# Antibody Fv variants against a STAS/SEC14 domain-containing protein

The target was a STAS/SEC14 domain-containing protein from Bacteroidota.

Target sequence (residues cited without a prefix): MDRYKILWKNEHIGRLTKIIPDMSYLEGTWEPNSTDLAQKFTDLISNFDTKSVMLNPIKGIRAILEDQNSYQTHISVISLGVNNELLVKKIIEESAIEWLLKNVPEE

Starting Fv, heavy (HC) and light (LC) chains, each numbered sequentially: VH: QVQLQQSDAELVKPGASVKISCKASGYTINPYPMHWAKQKPEQGLEWIGYIIPLVGITKYNEKFKGKATLTADKSSSTAYMQLNSLTSEDSAVYFCKRPRANHWGQGTTLTVSS VL: DIQMTQSPASLSVSVGETVTITCRASENDGFKLAWYQQKQGKSPQLLVYAASNLFDGVPSRFSGSGSGTQYSLKINSLQSEDFGSYYCQHSSDDYSTFGGGTRLEIK

A model of the two together, with the target as the first chain:
Amino acid sequence: MDRYKILWKNEHIGRLTKIIPDMSYLEGTWEPNSTDLAQKFTDLISNFDTKSVMLNPIKGIRAILEDQNSYQTHISVISLGVNNELLVKKIIEESAIEWLLKNVPEE
Amino acid sequence: QVQLQQSDAELVKPGASVKISCKASGYTINPYPMHWAKQKPEQGLEWIGYIIPLVGITKYNEKFKGKATLTADKSSSTAYMQLNSLTSEDSAVYFCKRPRANHWGQGTTLTVSS
Amino acid sequence: DIQMTQSPASLSVSVGETVTITCRASENDGFKLAWYQQKQGKSPQLLVYAASNLFDGVPSRFSGSGSGTQYSLKINSLQSEDFGSYYCQHSSDDYSTFGGGTRLEIK
């Protein structure tokens, strides 16, 4: 089963498992690590306005998704649903990535 | 357990419009893309597009722009596809689907006949 | 747009045989590929996602492989319930295309 690491604030805070890609979206099961930082991330993604983030993903809760080959993709968290179902959107545009690296630290 | 229930088969005349529904139960449809596909008898599948019901964002296969219009009603957990200016080439089975749950609707057969 | 070539278009085989169905994309762009089974009169059902991950509940005689422009679905030790049609679906972030399908007939 493919597993993707979630990195936030430069730390591995959990995994996204049972991933089914859907174009620029990814959906999987959120499996947090037992660290305080992982708990902070989990709390943050449980309590935000999904509608606002869906309309403007760059302003959402951002992280890095790392595959088994260490390839990293910038993502924005869209929704954490029942049974820890996590929906994320890949941030693919180079201009958006450059803006993120310059202007908005990882939350 | 997610279920996608589509509206009943339709028999319509050329030039008409039709609106096919896809009602979800067992989950909230709002943030998840809902896809639509077309299958003519004994032919392959064609992707039509998707809608994100929470915000109304749509993406269309260019072939279906102007033919199909995707909408959703968040309060009833229902997605809709309207097909306009129907011709016999639009006769097909139409499916809605949600990718992660491997949930396809049961299909809606559209027959366009004079 | 990416063209998908699925082969063979049809195949007649006996129970117990091993079959391989292929899909080729016209360009190598790193797309993710899914495989579906459709029995007559039914909706398609997901077999494989992200090229090689078996969907929950799918028998282990099914396997997916490939990357880049070429992907395969393999069915080991074919069973009578495996007849039907098979489709690949290749998705980019902006567009999705199904292969032309393979009709698998049991002798």
């Amino acid at each position: 089963m493919d597993r993707y690491k979630i990195l936030w604030k430069n730390e591995h805070i959990g995994r996204l498992t049972k991933i089914i890609p859907d174009m620029s979206y990814l959906e999987g099961t959120w499996e947090p690590n037992s660290t305080d930082l992982a708990q902070k991330f989990t709390d943050l993604i449980s309590n935000f306005d999904t509608k606002s983030v869906m309309l403007n993903p760059i302003k959402g809760i951002r992280a890095i998704l790392e595959d088994q080959n260490s390839y990293q993709t910038h993502i924005s968290v869209i929704s954490l649903g029942v049974n820890n179902e996590l929906l994320v959107k890949k941030i693919i545009e180079e201009s958006a990535i450059e803006w993120l690296l310059k202007n908005v630290p990882e939350e | 357990q997610v279920q996608l229930q589509q509206s009943d088969a339709e028999l319509v005349k050329p030039g008409a419009s039709v609106k096919i529904s896809c009602k979800a139960s067992g989950y909230t449809i709002n943030p998840y893309p809902m896809h639509w596909a077309k299958q003519k008898p004994e032919q392959g599948l064609e992707w039509i597009g998707y809608i994100i019901p929470l915000v109304g964002i749509t993406k269309y296969n260019e072939k279906f722009k102007g033919k199909a219009t995707l909408t959703a009603d968040k309060s009833s957990s229902t997605a809709y596809m309207q097909l306009n200016s129907l011709t016999s080439e639009d006769s097909a089975v139409y499916f809605c689907k949600r990718p992660r749950a491997n949930h396809w609707g049961q299909g809606t057969t559209l027959t366009v006949s004079s | 747009d990416i063209q998908m070539t699925q082969s063979p278009a049809s195949l007649s085989v006996s129970v117990g045989e091993t079959v391989t169905i292929t899909c080729r994309a016209s360009e190598n762009d790193g797309f993710k590929l899914a495989w579906y089974q459709q029995k007559q009169g039914k909706s398609p059902q997901l077999l494989v996602y992200a090229a090689s991950n078996l969907f929950d509940g799918v028998p282990s005689r099914f396997s997916g492989s490939g990357s880049g422009t070429q992907y395969s679905l393999k069915i080991n030790s074919l069973q009578s319930e495996d007849f039907g049609s098979y489709y690949c679906q290749h998705s980019s972030d902006d567009y999705s295309t199904f292969g032309g399908g393979t009709r698998l007939e049991i002798k």

All structures and binding outcomes here were predicted computationally, and none was measured.

1. HC P99R + LC S92I + LC D94K. HC P99, in CDR-H3, rested against D22, while both CDR-L3 residues only grazed M23. The design scored below the starting Fv, which remained the reference. HC R99 formed a salt bridge with E27 but left D22, and HC R100 lost its contacts with G28 and the K18 backbone. Replacing the rigid proline may have unsettled the loop.

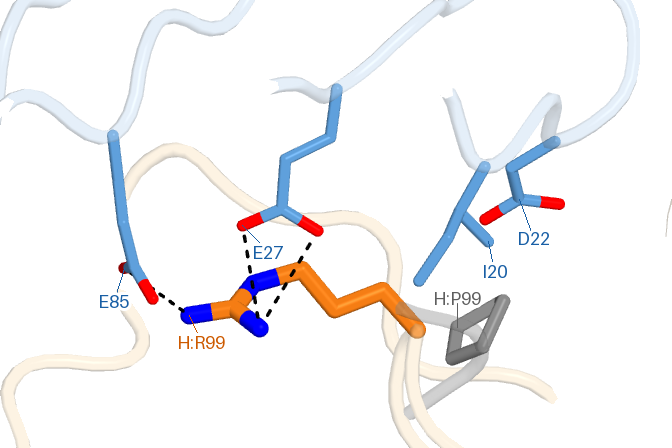
HC P99R near I20, D22, E27 and E85, with the old side chain gray, the new one orange and target residues blue. In every panel, a dashed line is a polar contact in that particular model; the text follows the consensus of the predictions, so the two can differ.

2. HC V55T + LC S92Y. HC V55, in CDR-H2, lay against the helical residues K51, M54 and L55, and LC S92 brushed M23. This pair scored below the reference. Both new side chains kept those neighbors, while HC R100 traded its K18 and G28 contacts for an E27 salt bridge. A hydroxyl may suit the largely nonpolar helical patch poorly, although the threonine was not tested alone.

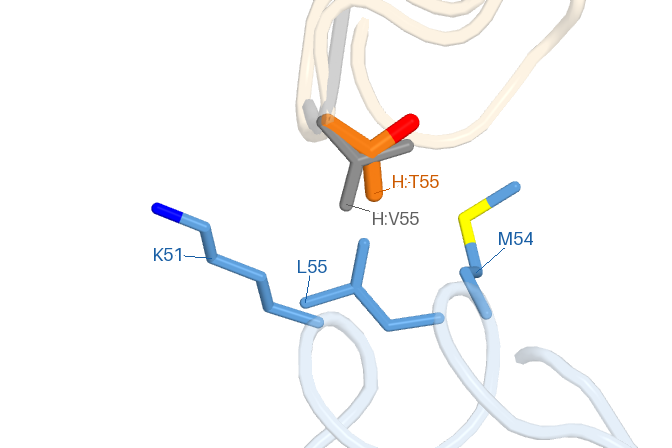
HC V55T beside target residues K51, M54 and L55.

3. HC Y32P + HC R100D. HC Y32, in CDR-H1, contacted E27 and L87. HC R100 lay along I20, E27 and G28 and hydrogen-bonded to T29 and the K18 backbone. The design scored below the reference and could not be placed reliably on the target. Plausibly, aspartate was repelled by E27 and E85, or proline distorted CDR-H1.

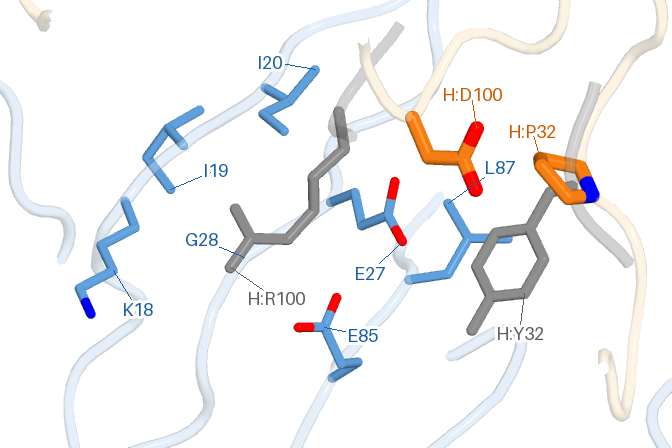
HC Y32P + HC R100D with target residues including K18, I20, E27, E85 and L87.

4. HC N30D + HC Y32H + LC K32Y. HC N30 had no stable contact, HC Y32 met E27 and L87, and LC K32, in CDR-L1, just reached P21. The design scored level with the reference and was not kept. HC H32 hydrogen-bonded to E27, LC Y32 packed against P21 and hydrogen-bonded to K90, and HC R100 paired with E85. These gains may only have offset the lost HC tyrosine packing.

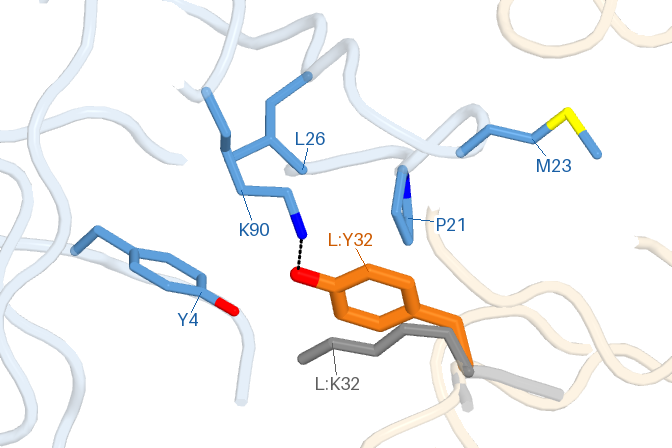
LC K32Y among target residues Y4, P21, M23, L26 and K90.

5. HC P53L. This CDR-H2 proline made no persistent contact with the target. The mutant scored above the reference and replaced it. Leucine made no persistent contact either, so the contacts do not explain the gain. It may have altered how the loop presented its neighbors HC I52, L54 and V55.

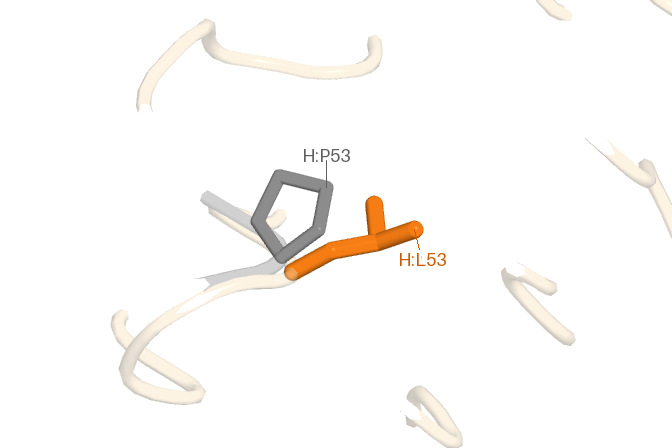
HC P53L, with no target residue near enough to be drawn.

6. HC R100L + LC F31L. HC R100 ran across I20, E27 and G28, with hydrogen bonds to T29 and the G28 backbone. LC F31 lightly touched Y4. The result was a score below the reference. HC L100 retained only packing against I20 and E27, and LC L31 had no stable contact. A likely cause was the loss of arginine's hydrogen bonds and positive charge beside an acidic strand.

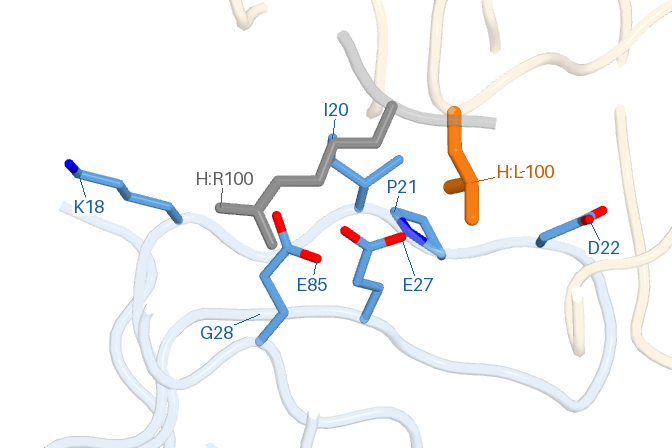
HC R100L with target residues including K18, I20, E27, G28 and E85.

7. HC I57E + LC Y49F. HC I57, in CDR-H2, made marginal contact with M54, and the framework residue LC Y49 covered K18, I19 and I20. Scoring above the reference, this design was carried forward. HC E57 packed against Y25, hydrogen-bonded to it and formed a salt bridge with K89, while LC F49 kept I19 and I20. Packing also appeared between HC P33 and D22 and between LC D93 and M23. The glutamate's polar contacts offered a plausible explanation, but this design did not separate the mutations.

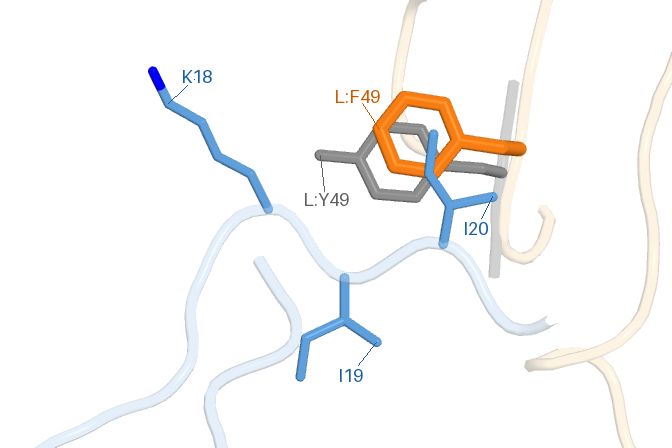
LC Y49F beside target residues K18, I19 and I20.

8. HC V55I + LC F49Y + LC S91N. HC V55 contacted K51, M54 and L55, LC F49 contacted I19 and I20, and LC S91, in CDR-L3, had no regular partner. The design scored far below the reference. HC I55 lost K51, LC Y49 added K18, and LC N91 grazed P21. LC D56 gained a salt bridge with K18, but HC E57 lost its bridge with K89, and LC F31 left Y4 and I19. The larger residues at HC 55 or LC 91 may have shifted the fit.

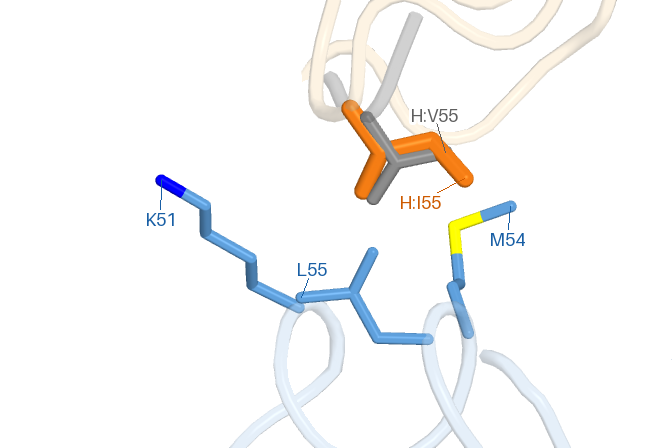
HC V55I beside target residues K51, M54 and L55.

9. HC P33L + LC D94E. HC P33, in CDR-H1, sat against D22 and Y25, and LC D94 skimmed M23. Together the mutations scored far below the reference. HC L33 additionally reached M23, and LC E94 stayed peripheral. However, HC Y32 lost E27 and L87, and HC E57 lost its hydrogen bond to Y25, suggesting that the bulkier leucine displaced nearby side chains.

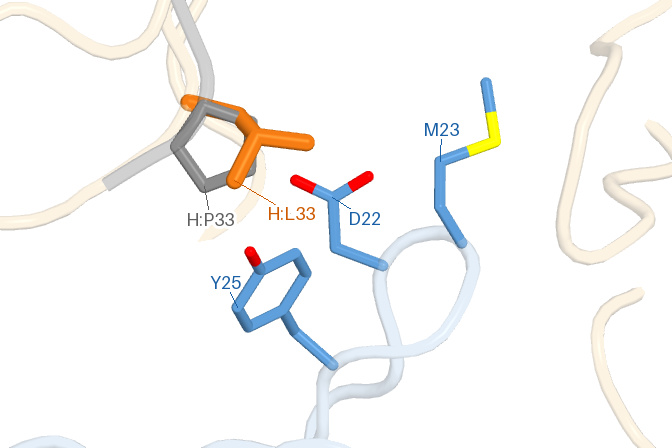
HC P33L with target residues D22, M23 and Y25.

10. HC H35G + HC R100Y + LC S96L. HC H35, in CDR-H1, hydrogen-bonded to D22. HC R100 bonded to the K18 and E27 backbones and paired with E85, while LC S96, in CDR-L3, brushed M23. This design scored far below the reference, and its position on the target was uncertain. Removing polar anchors from both heavy-chain loops probably left the acidic strands poorly matched.

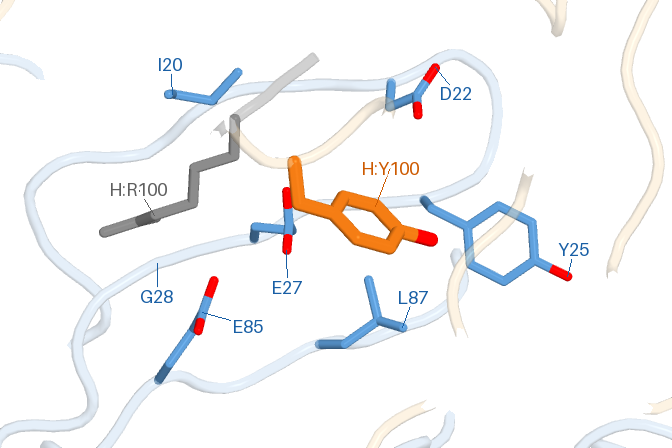
HC R100Y, overlaid on the reference pose, with target residues including I20, D22, E27 and E85.

11. LC K32R. The original lysine lay near the like-charged K90. The mutant scored about the same as the reference, which was retained. Arginine stayed near K90, and HC H35 picked up M23. Keeping the positive charge presumably left any repulsion unchanged.

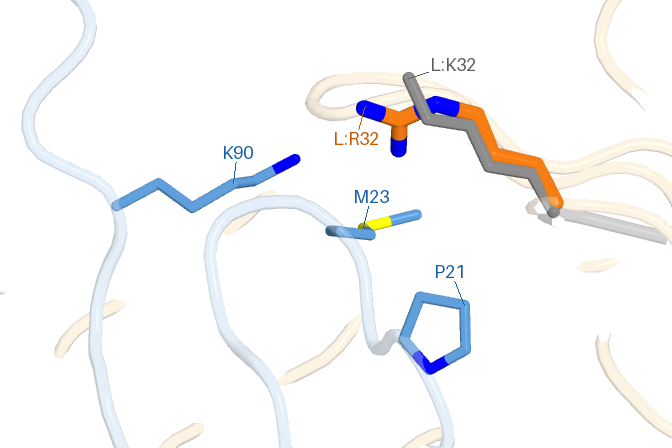
LC K32R near target residues P21, M23 and K90.

12. LC F49Y + LC N53M + LC S96N. LC F49 lay on I19 and I20, LC N53 in CDR-L2 just reached M1, and LC S96 grazed M23. The combination scored far below the reference. The new residues added packing against K18, M1 and M23, respectively, and HC K59 and LC S91 also engaged M23. Meanwhile, HC P33 left D22, and HC R100 lost its hydrogen bonds to the K18 and E27 backbones. The added contacts apparently came at the expense of more valuable ones.

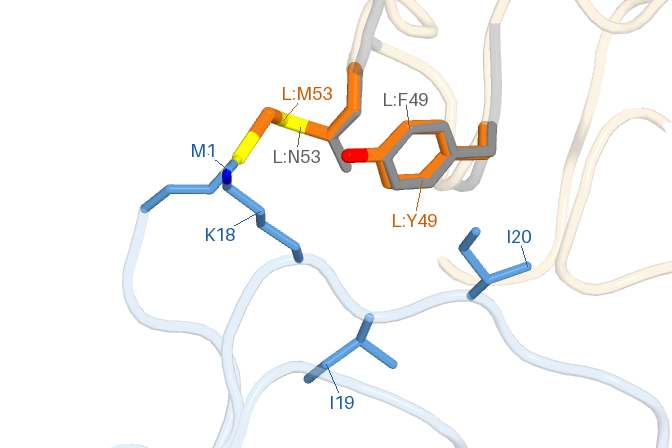
LC F49Y + LC N53M with target residues M1, K18, I19 and I20.

13. LC F49Y. The phenylalanine contacted I19 and I20. On its own, the reversion scored on a par with the reference and was not adopted. Tyrosine touched the same residues, so its hydroxyl seemed to matter little. This pointed to HC I57E as the source of the gain in design 7, and to the accompanying mutations as the source of the losses in designs 8 and 12.

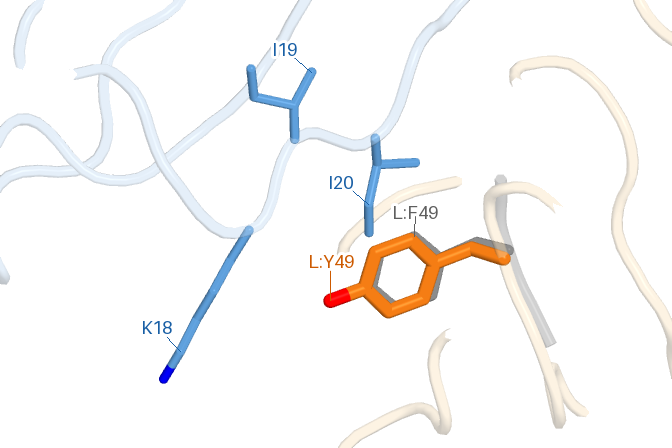
LC F49Y beside target residues K18, I19 and I20.

14. HC M34L + LC F49Y + LC S91T. Neither HC M34, in CDR-H1, nor LC S91 held a stable contact, while LC F49 met I19 and I20. The design scored above the reference and took its place. LC T91 and HC H35 now packed against M23, LC Y49 added K18, and HC L34 still had no stable contact. The salt bridge from HC E57 to K89 was lost, so it appeared dispensable. Threonine's methyl group may suit the nonpolar M23, which asparagine did not engage in design 8, but an indirect effect of HC L34 was also possible.

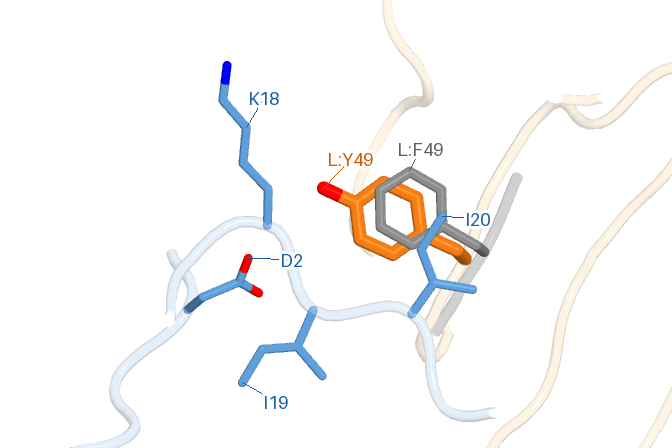
LC F49Y with target residues D2, K18, I19 and I20.

15. LC K32R + LC Y95S. LC K32 rested on P21, and LC Y95, in CDR-L3, lightly touched M23. The design scored level with the reference and was set aside. LC R32 gave up the P21 packing and lay near K90, while LC S95 still grazed M23. Both positions seemed peripheral.

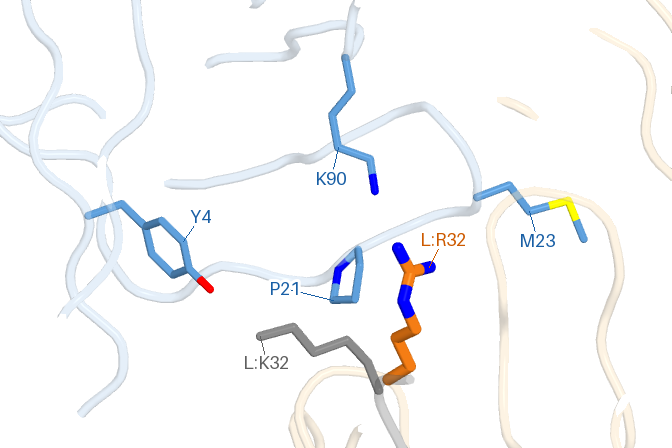
LC K32R near target residues Y4, P21, M23 and K90.

Design 14 was the best overall and scored far above the starting Fv in predicted binding. It carried HC M34L + HC P53L + HC I57E + LC S91T, with LC 49 restored to tyrosine.

Final sequence: VH: QVQLQQSDAELVKPGASVKISCKASGYTINPYPLHWAKQKPEQGLEWIGYIILLVGETKYNEKFKGKATLTADKSSSTAYMQLNSLTSEDSAVYFCKRPRANHWGQGTTLTVSS VL: DIQMTQSPASLSVSVGETVTITCRASENDGFKLAWYQQKQGKSPQLLVYAASNLFDGVPSRFSGSGSGTQYSLKINSLQSEDFGSYYCQHTSDDYSTFGGGTRLEIK

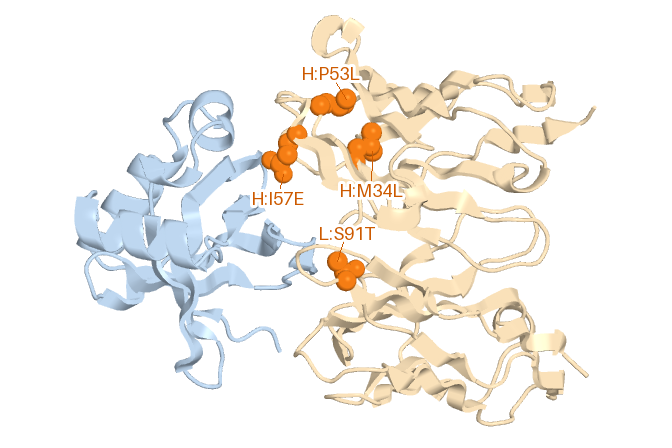
The final complex, with the target pale blue, the Fv pale orange and the side chains that differ from the start as orange spheres.

The predictions favored a heavy chain that met the target's acidic strands with positive charges and hydrogen-bond donors: HC R98 at E27, HC R100 along the K18 and E27 backbones and T29, and HC H35 at D22. Compact prolines at HC 33 and 99 fitted against D22, and glutamate at HC 57 supplied a hydrogen bond to Y25. Nonpolar HC I52, L54 and V55 covered the helical patch from T50 to L55, with leucine preferred over proline at the adjoining HC 53. M23 was surrounded by HC H35, W47 and Y50 and the small LC T91. LC D93 paired with K90, and either tyrosine or phenylalanine served at LC 49.

The predictions disfavored designs that replaced HC R100, enlarged HC P33 or P99, or made HC V55 larger or more polar, although each of these changes came with other mutations. Extra contacts did not improve predicted binding when they cost the heavy chain its fit along the strands.